The binder covers a mostly helical surface of bacterial small ribosomal subunit protein bS20. One side is a helix ending in an acidic turn. The other is the C-terminal helix, which offers arginines, then leucine, alanines and glutamines. All structures and outcomes here are computed, with each mutation's effect inferred from a predicted interface rather than measured.

Target sequence: MATHKSALKRHRQNLKRRERNRQVKGGIRKGAKRVRMAVEAGDIELAQEWLAITIKRLDKAAEKGVIHKNNAARRKSRLTRLVNQAAAAQAQ

Starting nanobody: EVQLVESGGGVVQPGGSLRLSCAASGFTLRGGTMYWYRQAAGIERELIASIYRSGRTKYVDSVKGRFTISRDNSENTMYLQMNSLRAEDTGLYYCASWQIVISGDRVRSYHYWGQGTLVTVSS

In silico complex, binder last:
């Protein structure tokens, strides 16, 4: 009982979902870049602020199924370790 | 060779002002974080001011509003303007630099210290 109009609507909704997922992934990439840039600038407080933001974006993306939860966990771990290394180096 | 050289210390009356300088050679200041520390006799060295590569600054509460850290990239020099000086500001003032490089998932860093410049606040 699918109609021609139902197929067109489904296609339009798929395109919207792909665009939304692309924007979510872009936000994660931008957040991760800002963490790295703050670390390179020696601004550990700013790096920690962007780490918290990026962790929230990764958790939300996993919740929405945009990325796998294991992918989100790995990325959070790697970024957190980077910031912790920089913080430990600063204390030296 | 990398060097940091402080200058501008001296004897000043309470309420007076001094400007400390920290000249860098062997590297550029724009690539890292710079700090001012001070050390009173018998006490551990304390961090009092920071300036990050971005230009963002931070101060310990005891100097906020009285001290200003700044950087002149054309002179490769960092400054500490100290106003409203108090007897408890007496001590040896050090500049330091923290240079950091990320390679993949690894962080490498380099710390450089000056020899210190003495500030005495007495009546």
């Amino acid at each position: 009982m699918a109609t021609h109009k139902s197929a067109l609507k489904r296609h339009r909704q798929n395109l919207k979902r792909r665009e939304r997922n692309r924007q979510v992934k872009g936000g994660i990439r931008k957040g991760a870049k800002r963490v790295r840039m703050a670390v390179e600038a020696g601004d550990i407080e700013l790096a920690q602020e962007w780490l918290a933001i990026t962790i929230k974006r990764l958790d939300k993306a996993a919740e929405k199924g945009v990325i796998h939860k294991n992918n989100a966990a790995r990325r959070k771990s790697r970024l957190t370790r980077l910031v912790n290394q920089a913080a430990a180096a600063q204390a030296q | 060779e990398v060097q940091l050289v402080e200058s501008g210390g001296g004897v000043v009356q309470p309420g007076g002002s001094l400007r400390l300088s920290c000249a860098a050679s062997g590297f550029t200041l724009r690539g890292g974080t710079m700090y001012w520390y001070r050390q009173a006799a018998g006490i551990e060295r304390e961090l009092i001011a920071s300036i990050y590569r971005s230009g963002r600054t931070k101060y310990v509460d005891s100097v906020k509003g009285r001290f200003t850290i700044s950087r002149d990239n054309s002179e490769n020099t960092m400054y500490l303007q100290m106003n409203s000086l108090r007897a408890e500001d007496t001590g040896l003032y050090y500049c330091a630099s923290w240079q950091i490089v990320i390679s993949g998932d690894r962080v490498r860093s380099y710390h450089y210290w000056g020899q210190g410049t003495l500030v005495t606040v007495s009546s």

Numbering is sequential along each chain, not by an antibody scheme. At the start, the binder's CDR1 and CDR2 loops meet the turn at target Ala41 to Glu45. CDR3 spans both helices, with binder Ile100, Ile102 and Val107 covering a patch that includes target Val39 and Leu82.

The first step is p.Arg106Gln, at a CDR3 arginine that only grazes target Gln85. With this mutation, the binder is predicted to end up binding about as well as before, and the starting design stays. The variant cannot be placed reliably, so its contacts are unknown.

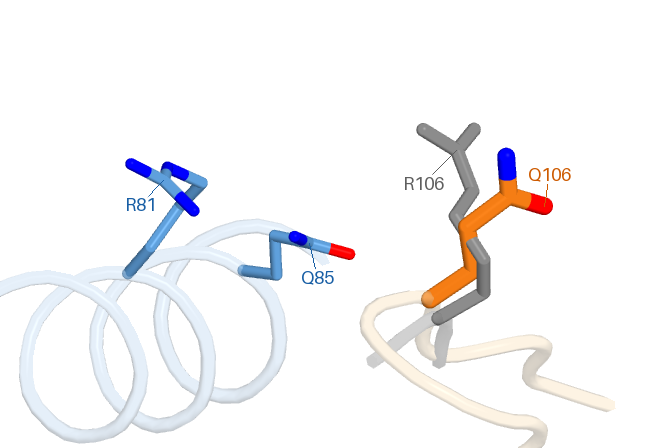
The p.Arg106Gln site, with the old side chain in gray, the new one in orange, and target Arg81 and Gln85 in blue. Throughout, dashed lines are the polar contacts of just the one model drawn; the description keeps to bonds found in a majority of the models.

The next step combines p.Tyr35Pro, p.Tyr52Trp, p.Lys58Gly and p.Ser109Asn. Binder Tyr52 rests on target Gly42 and Asp43, and Lys58 pairs with target Glu45, while Tyr35 and Ser109 brush target Gln90 and Ala89, respectively. Against the best design so far, predicted binding is judged worse, and the set is dropped. No dependable pose emerges. A lost salt bridge or a proline distorting the fold could be responsible, but neither is isolated.

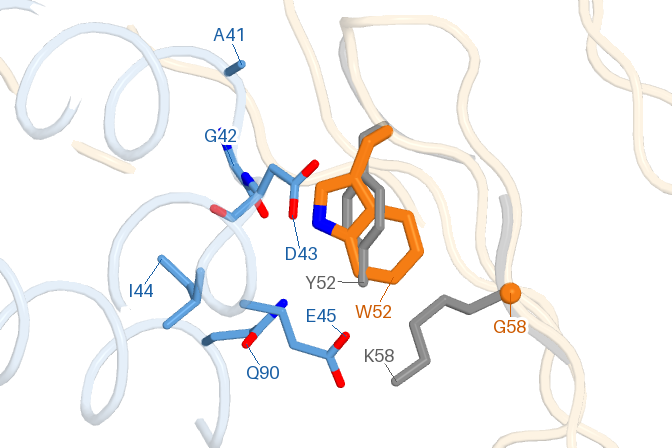
Mutations p.Tyr52Trp and p.Lys58Gly, laid onto the earlier pose near target Gly42, Asp43 and Glu45.

In CDR3, p.Val107Ala shortens a valine that lies against target Leu82 and Gln85 and makes a backbone hydrogen bond to the latter. My read of the prediction is a probable loss in affinity, so valine stays. The pose is uncertain, but alanine plausibly covers too little of the target's leucine.

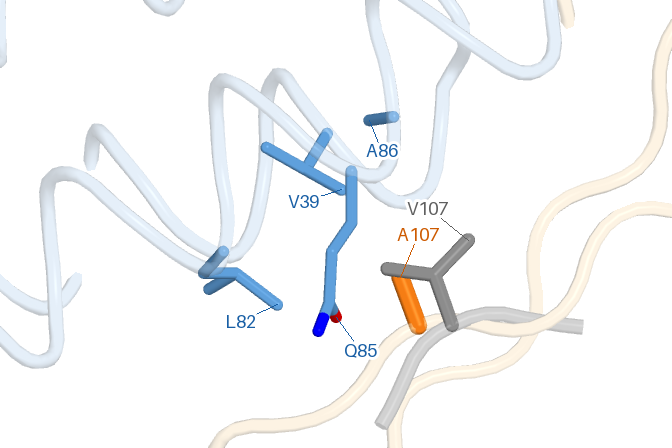
The p.Val107Ala site with target Val39, Leu82, Gln85 and Ala86.

Next, p.Arg106Gln returns alongside p.His111Lys. Binder Arg106 skims target Gln85, and His111 hydrogen-bonds to the backbone of target Ala89. In this variant, the modelled bond with the target is stronger than in the best design so far, and both mutations are kept. Gln106 remains marginal, while Lys111 hydrogen-bonds to the backbone of target Gln90 and Gln92. Since p.Arg106Gln alone makes no clear difference, the lysine's reach toward the chain end is the likelier cause.

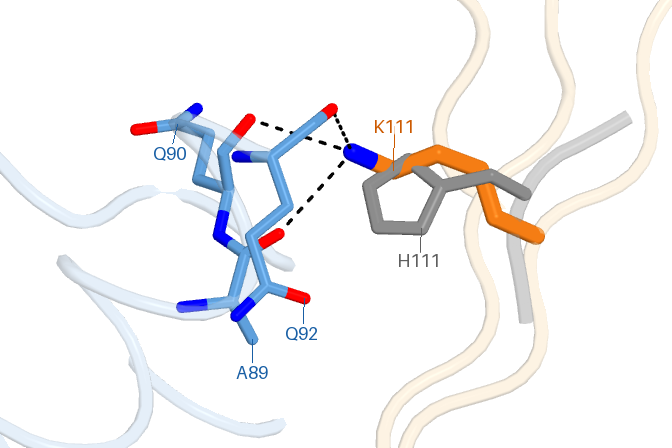
The p.His111Lys site with target Ala89, Gln90 and Gln92.

The mutation p.Trp98Leu replaces a CDR3 tryptophan touching target Gly42, Ile44, Ala89 and Gln90. Binding after this step is predicted to be stronger, and leucine is carried forward. It touches only target Ala89 and Gln90, and binder Asp105 loses its backbone hydrogen bond to target Gln85. These losses do not explain the gain, though a smaller side chain may let the loop settle more easily.

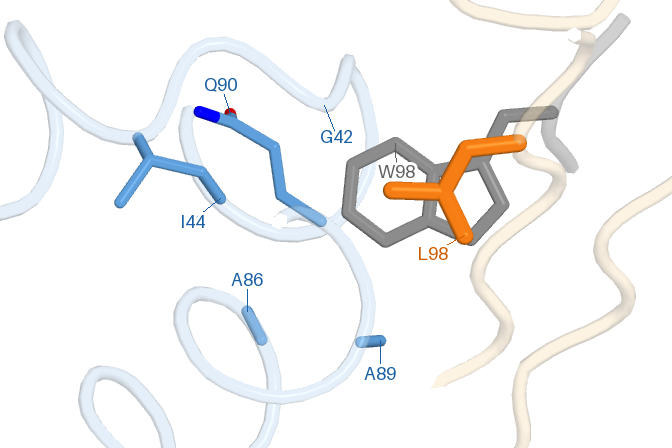
The p.Trp98Leu site with target Gly42, Ile44, Ala89 and Gln90.

With p.Lys111Asn, an amide replaces the lysine that lies along target Gln92 and bonds to the backbone there and at Gln90. The step is worth a look because it is predicted to impair binding, and it is not kept. Asn111 finds no lasting contact, probably because it is too short, although binder Asp105 regains its bond to target Gln85.

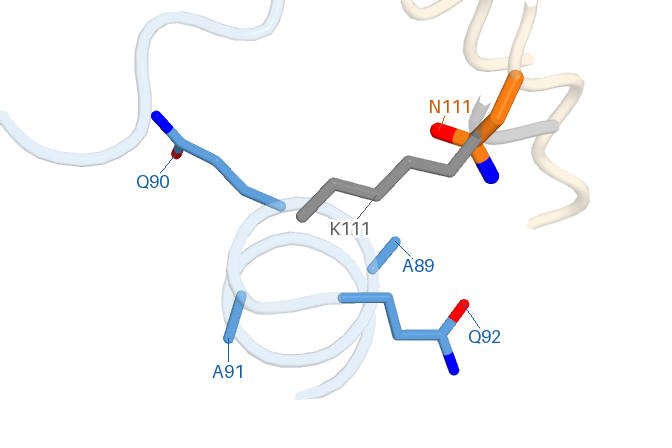
The p.Lys111Asn site with target Ala89 through Gln92.

Another step pairs p.Gln106Arg with p.Lys111Tyr. Binder Gln106 lightly touches target Arg81, Leu82 and Gln85, while Lys111 holds the target's tail. As for this pair, the binder ends up binding far worse in the prediction, and neither is retained. No reliable pose is available, but losing the lysine is the likelier cause, given the asparagine result.

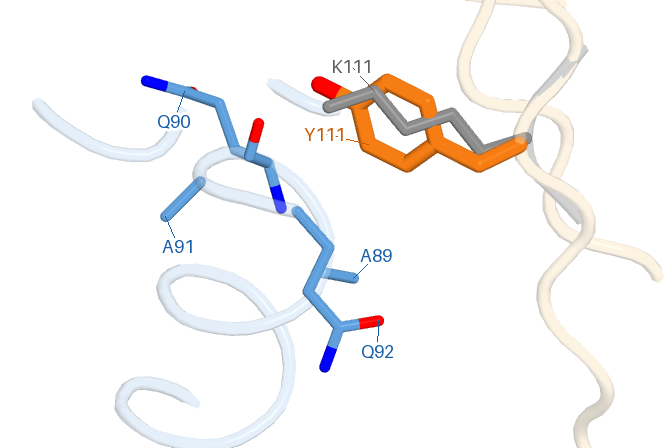
Mutation p.Lys111Tyr, laid onto the earlier pose beside target Ala89 through Gln92.

Then come p.Tyr52Asp, p.Arg56Lys, p.Lys58Pro and p.Ser109Arg. Binder Tyr52 covers the turn, Arg56 forms salt bridges with target Asp43 and Glu45, Lys58 shares that glutamate, and Ser109 grazes target Ala89. Compared with the best design so far, computed binding is far worse, and the variant is set aside. Its placement is unresolved. An aspartate facing the acidic turn and weakened salt bridges are plausible causes that cannot be separated.

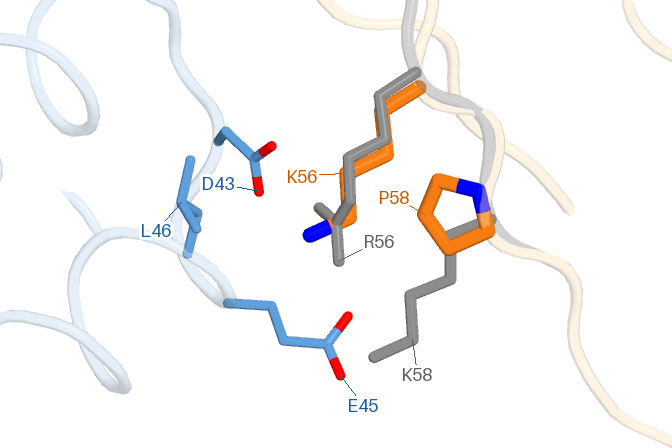
Mutations p.Arg56Lys and p.Lys58Pro, laid onto the earlier pose near target Asp43, Glu45 and Leu46.

The pair p.Leu98Phe and p.Gln106Arg changes the leucine on target Ala89 and Gln90 and the glutamine skimming the same helix. I read the prediction as a probable loss in affinity, and both are dropped. Phe98 keeps the leucine's partners, and Arg106 brushes target Gln85. Binder Asp105 regains its bond to that glutamine but loses a salt bridge it has by now formed with target Arg78. An aromatic ring may fit poorly here, as tryptophan suggests, but this step does not isolate it.

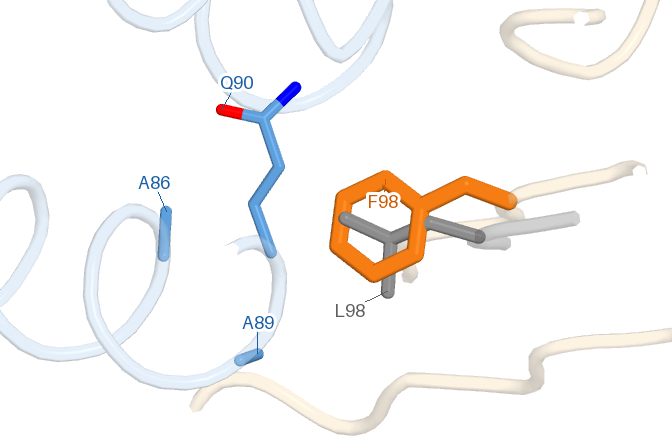
The p.Leu98Phe site with target Ala86, Ala89 and Gln90.

In CDR1, p.Thr33Ile replaces a threonine hydrogen-bonded to the backbone of target Ala41. The variant's hold on the target is expected to be weaker than that of the best design so far, so threonine stays. Ile33 meets target Gly42 and Gln90, while binder Ile100 loses contact with target Ala86 and binder Lys111 loses its bond to target Gln90. The larger side chain, which lacks a hydroxyl, may nudge CDR3 out of place.

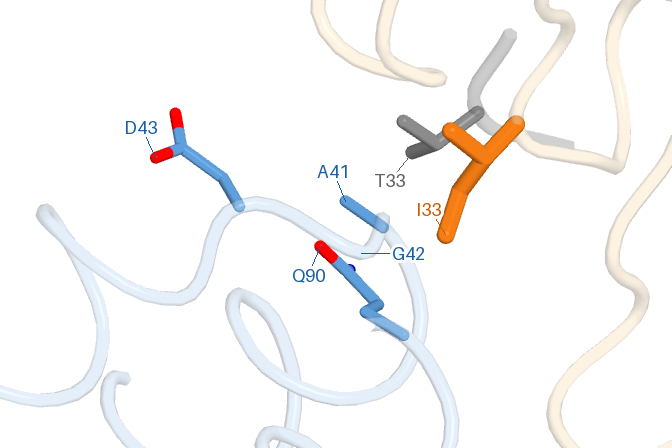
The p.Thr33Ile site with target Ala41, Gly42, Asp43 and Gln90.

The following step joins p.Tyr52Asn, p.Arg56Met, p.Gly104Leu and p.Asp105Tyr. Binder Tyr52 and Arg56 engage the acidic turn, the Gly104 backbone bonds to target Arg36, and Asp105 pairs with target Arg78 and Arg81. Predicted binding after these mutations is far weaker, and none is kept. Without a trustworthy pose, lost charge pairs and crowding at the CDR3 tip are only possibilities.

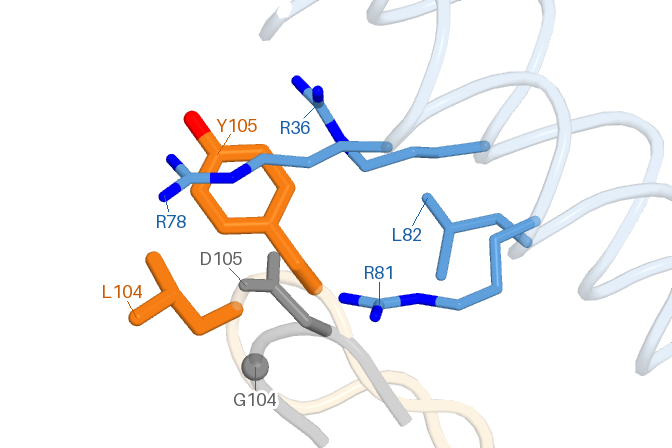
Mutations p.Asp105Tyr and p.Gly104Leu with target Arg36, Arg78, Arg81 and Leu82.

Next, p.Tyr52Phe and p.Lys111Thr alter the tyrosine on target Gly42 and Asp43 and the lysine on the target's tail. This pair merits a look because it impairs modelled binding, and it is discarded. Phe52 preserves the tyrosine's contacts, but Thr111 has no steady partner and binder Ile100 leaves target Ala86. That points tentatively to the missing lysine again.

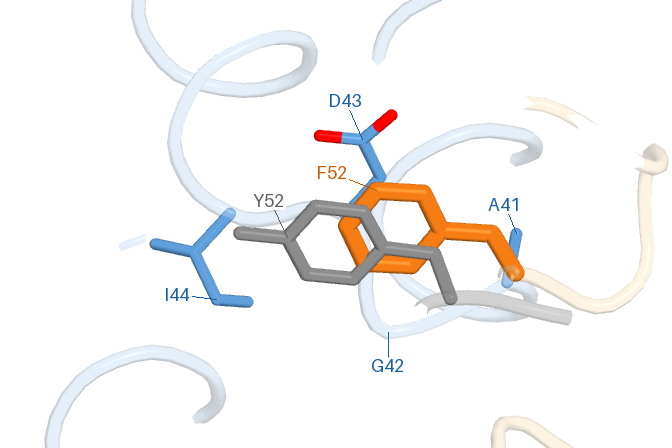
The p.Tyr52Phe site with target Ala41 through Ile44.

The mutation p.Leu98Asn puts a polar side chain of similar size where leucine meets target Ala89 and Gln90. The binder is predicted to end up binding worse, so leucine stays. Asn98 hardly reaches either residue. Nearby, binder Val107 replaces Ile100 on target Ala86, and binder Asp105 trades its bridge with target Arg78 for a backbone bond to target Gln85. Position 98 seems to need nonpolar character as well as moderate size.

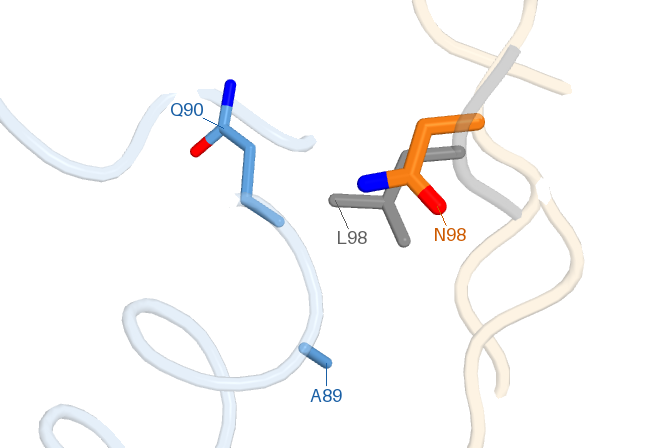
The p.Leu98Asn site with target Ala89 and Gln90.

With p.Ser109Asp, a charge replaces a serine in slight contact with target Ala89. Set against the best design so far, the variant's predicted binding is judged far worse, and serine is retained. The pose is unclear, and so light a contact does not explain the size of the loss. A carboxylate may be costly to bury beside the end of the target helix.

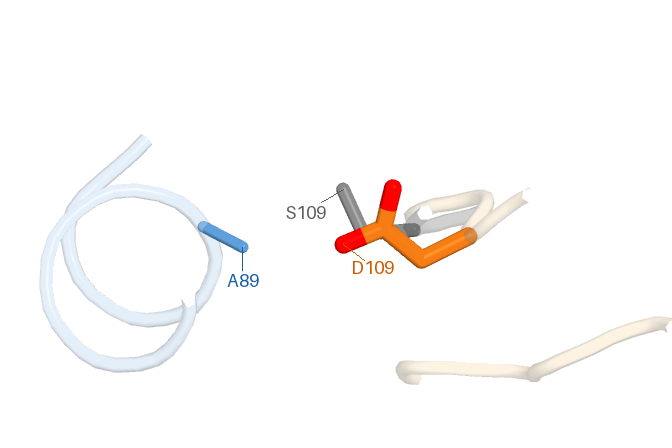
Mutation p.Ser109Asp, laid onto the earlier pose beside target Ala89.

Another step combines p.Thr33Val, p.Ile100Pro, p.Asp105Asn and p.Gln106Asp. Binder Thr33 bonds to target Ala41, and Ile100 covers target Val39, Glu40 and Ala86. Binder Asp105 pairs with target Arg78 and Arg81, while Gln106 skims that helix. My read of the prediction is probably a large loss in affinity, and the set is dropped. The variant has no convincing pose. Proline could disrupt CDR3, but any of these mutations may contribute.

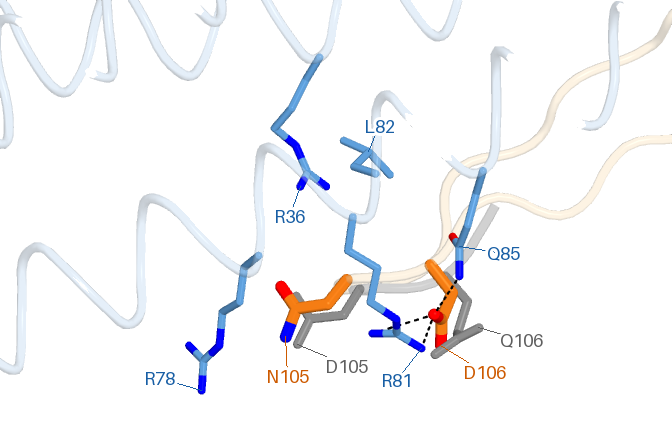
Mutations p.Asp105Asn and p.Gln106Asp with target Arg78, Arg81, Leu82 and Gln85.

On its own, p.Asp105Gly removes the side chain that forms salt bridges with target Arg78 and Arg81. Here the computed bond with the target is stronger than in the best design so far, and glycine is adopted. Gly105 just brushes target Arg81 and Leu82. Binder Ile102 gains a backbone hydrogen bond to target Glu40, while binder Lys58 loses its bridge to target Glu45. Exposed salt bridges often contribute little, and glycine may free the loop to seat better.

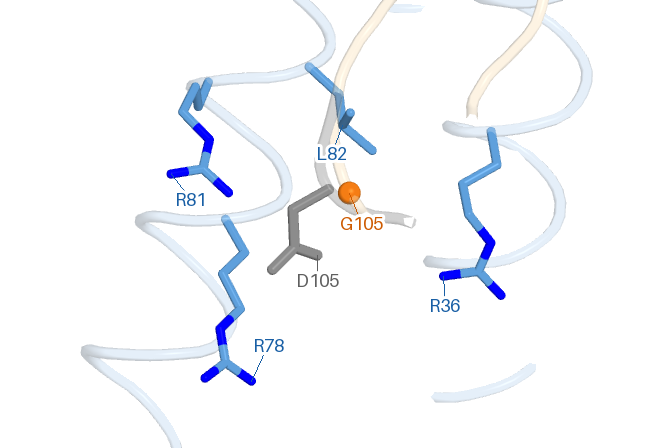
The p.Asp105Gly site with target Arg36, Arg78, Arg81 and Leu82.

Then come p.Tyr35Leu, p.Tyr52Asn, p.Arg53Ile and p.Ser54Tyr. In the binder, Tyr35 now rests on target Gln90, Tyr52 on target Gly42 and Asp43, and Arg53 on target Ala41, while Ser54 grazes target Asp43. Binding after this step is predicted to be stronger, and all are kept. Leu35 makes only slight contact, and Asn52 retains the tyrosine's partners. Ile53 adds a backbone-to-backbone hydrogen bond with target Ala41, and Tyr54 spreads over target Ala41, Asp43 and Leu46. Fuller coverage of the turn may outweigh the bonds lost from binder Thr33, Arg56 and Lys111 to target Ala41, Glu45 and Gln90, respectively. No single mutation can take the credit.

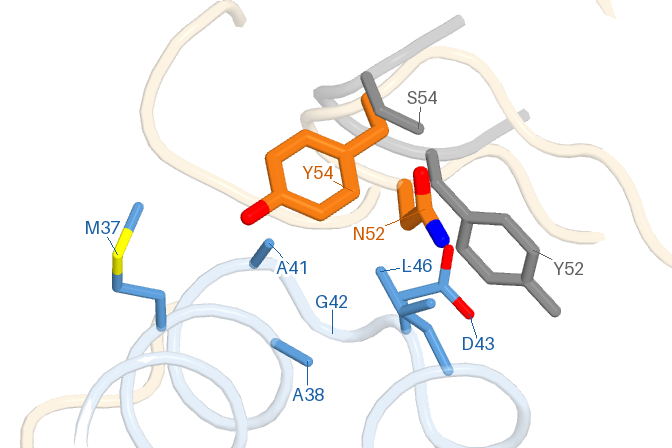
Mutations p.Tyr52Asn and p.Ser54Tyr with target Ala41, Gly42, Asp43 and Leu46.

This is the best design overall, with a confidently modelled interface and far better predicted binding than the start. It carries p.Tyr35Leu, p.Tyr52Asn, p.Arg53Ile, p.Ser54Tyr, p.Trp98Leu, p.Asp105Gly, p.Arg106Gln and p.His111Lys. In this complex, binder Gln106 hydrogen-bonds to target Gln85, and framework Tyr37 to the backbone of target Gln92.

Final sequence: EVQLVESGGGVVQPGGSLRLSCAASGFTLRGGTMLWYRQAAGIERELIASINIYGRTKYVDSVKGRFTISRDNSENTMYLQMNSLRAEDTGLYYCASLQIVISGGQVRSYKYWGQGTLVTVSS

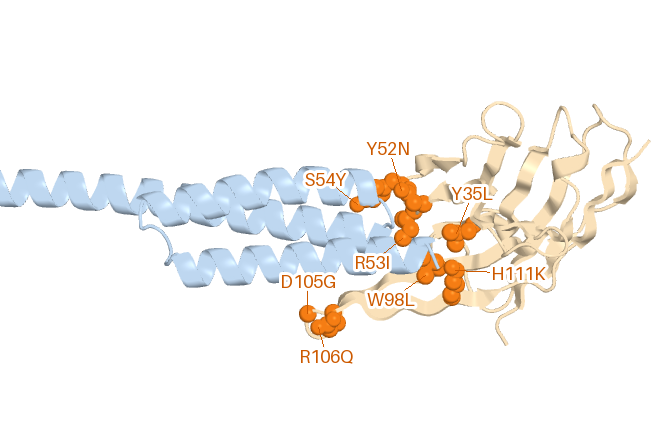
The whole final complex, with the target in pale blue, the binder in pale orange, and side chains that differ from the start as orange spheres.

The predictions favor a binder that lays aliphatic side chains across the target's helices: Leu98 on target Ala89 and Gln90, Ile100 and Ile102 around target Val39, and Val107 on target Leu82. They also favor lysine at binder position 111, long enough to reach the target's terminal backbone, and glycine over aspartate at 105, despite the nearby target arginines. At the acidic turn, the favored combination is binder Asn52, Ile53 and Tyr54, introduced together with Leu35, while Arg56 still pairs with target Asp43.

Single mutations in the binder argue against tryptophan or asparagine at 98, alanine at 107, asparagine at 111, isoleucine at 33 and especially aspartate at 109. Every variant with a new proline also has weaker predicted binding, though always amid other changes. Overall, the predictions appear to favor a close fit and hydrogen bonds involving the backbone over sheer bulk or keeping every salt bridge.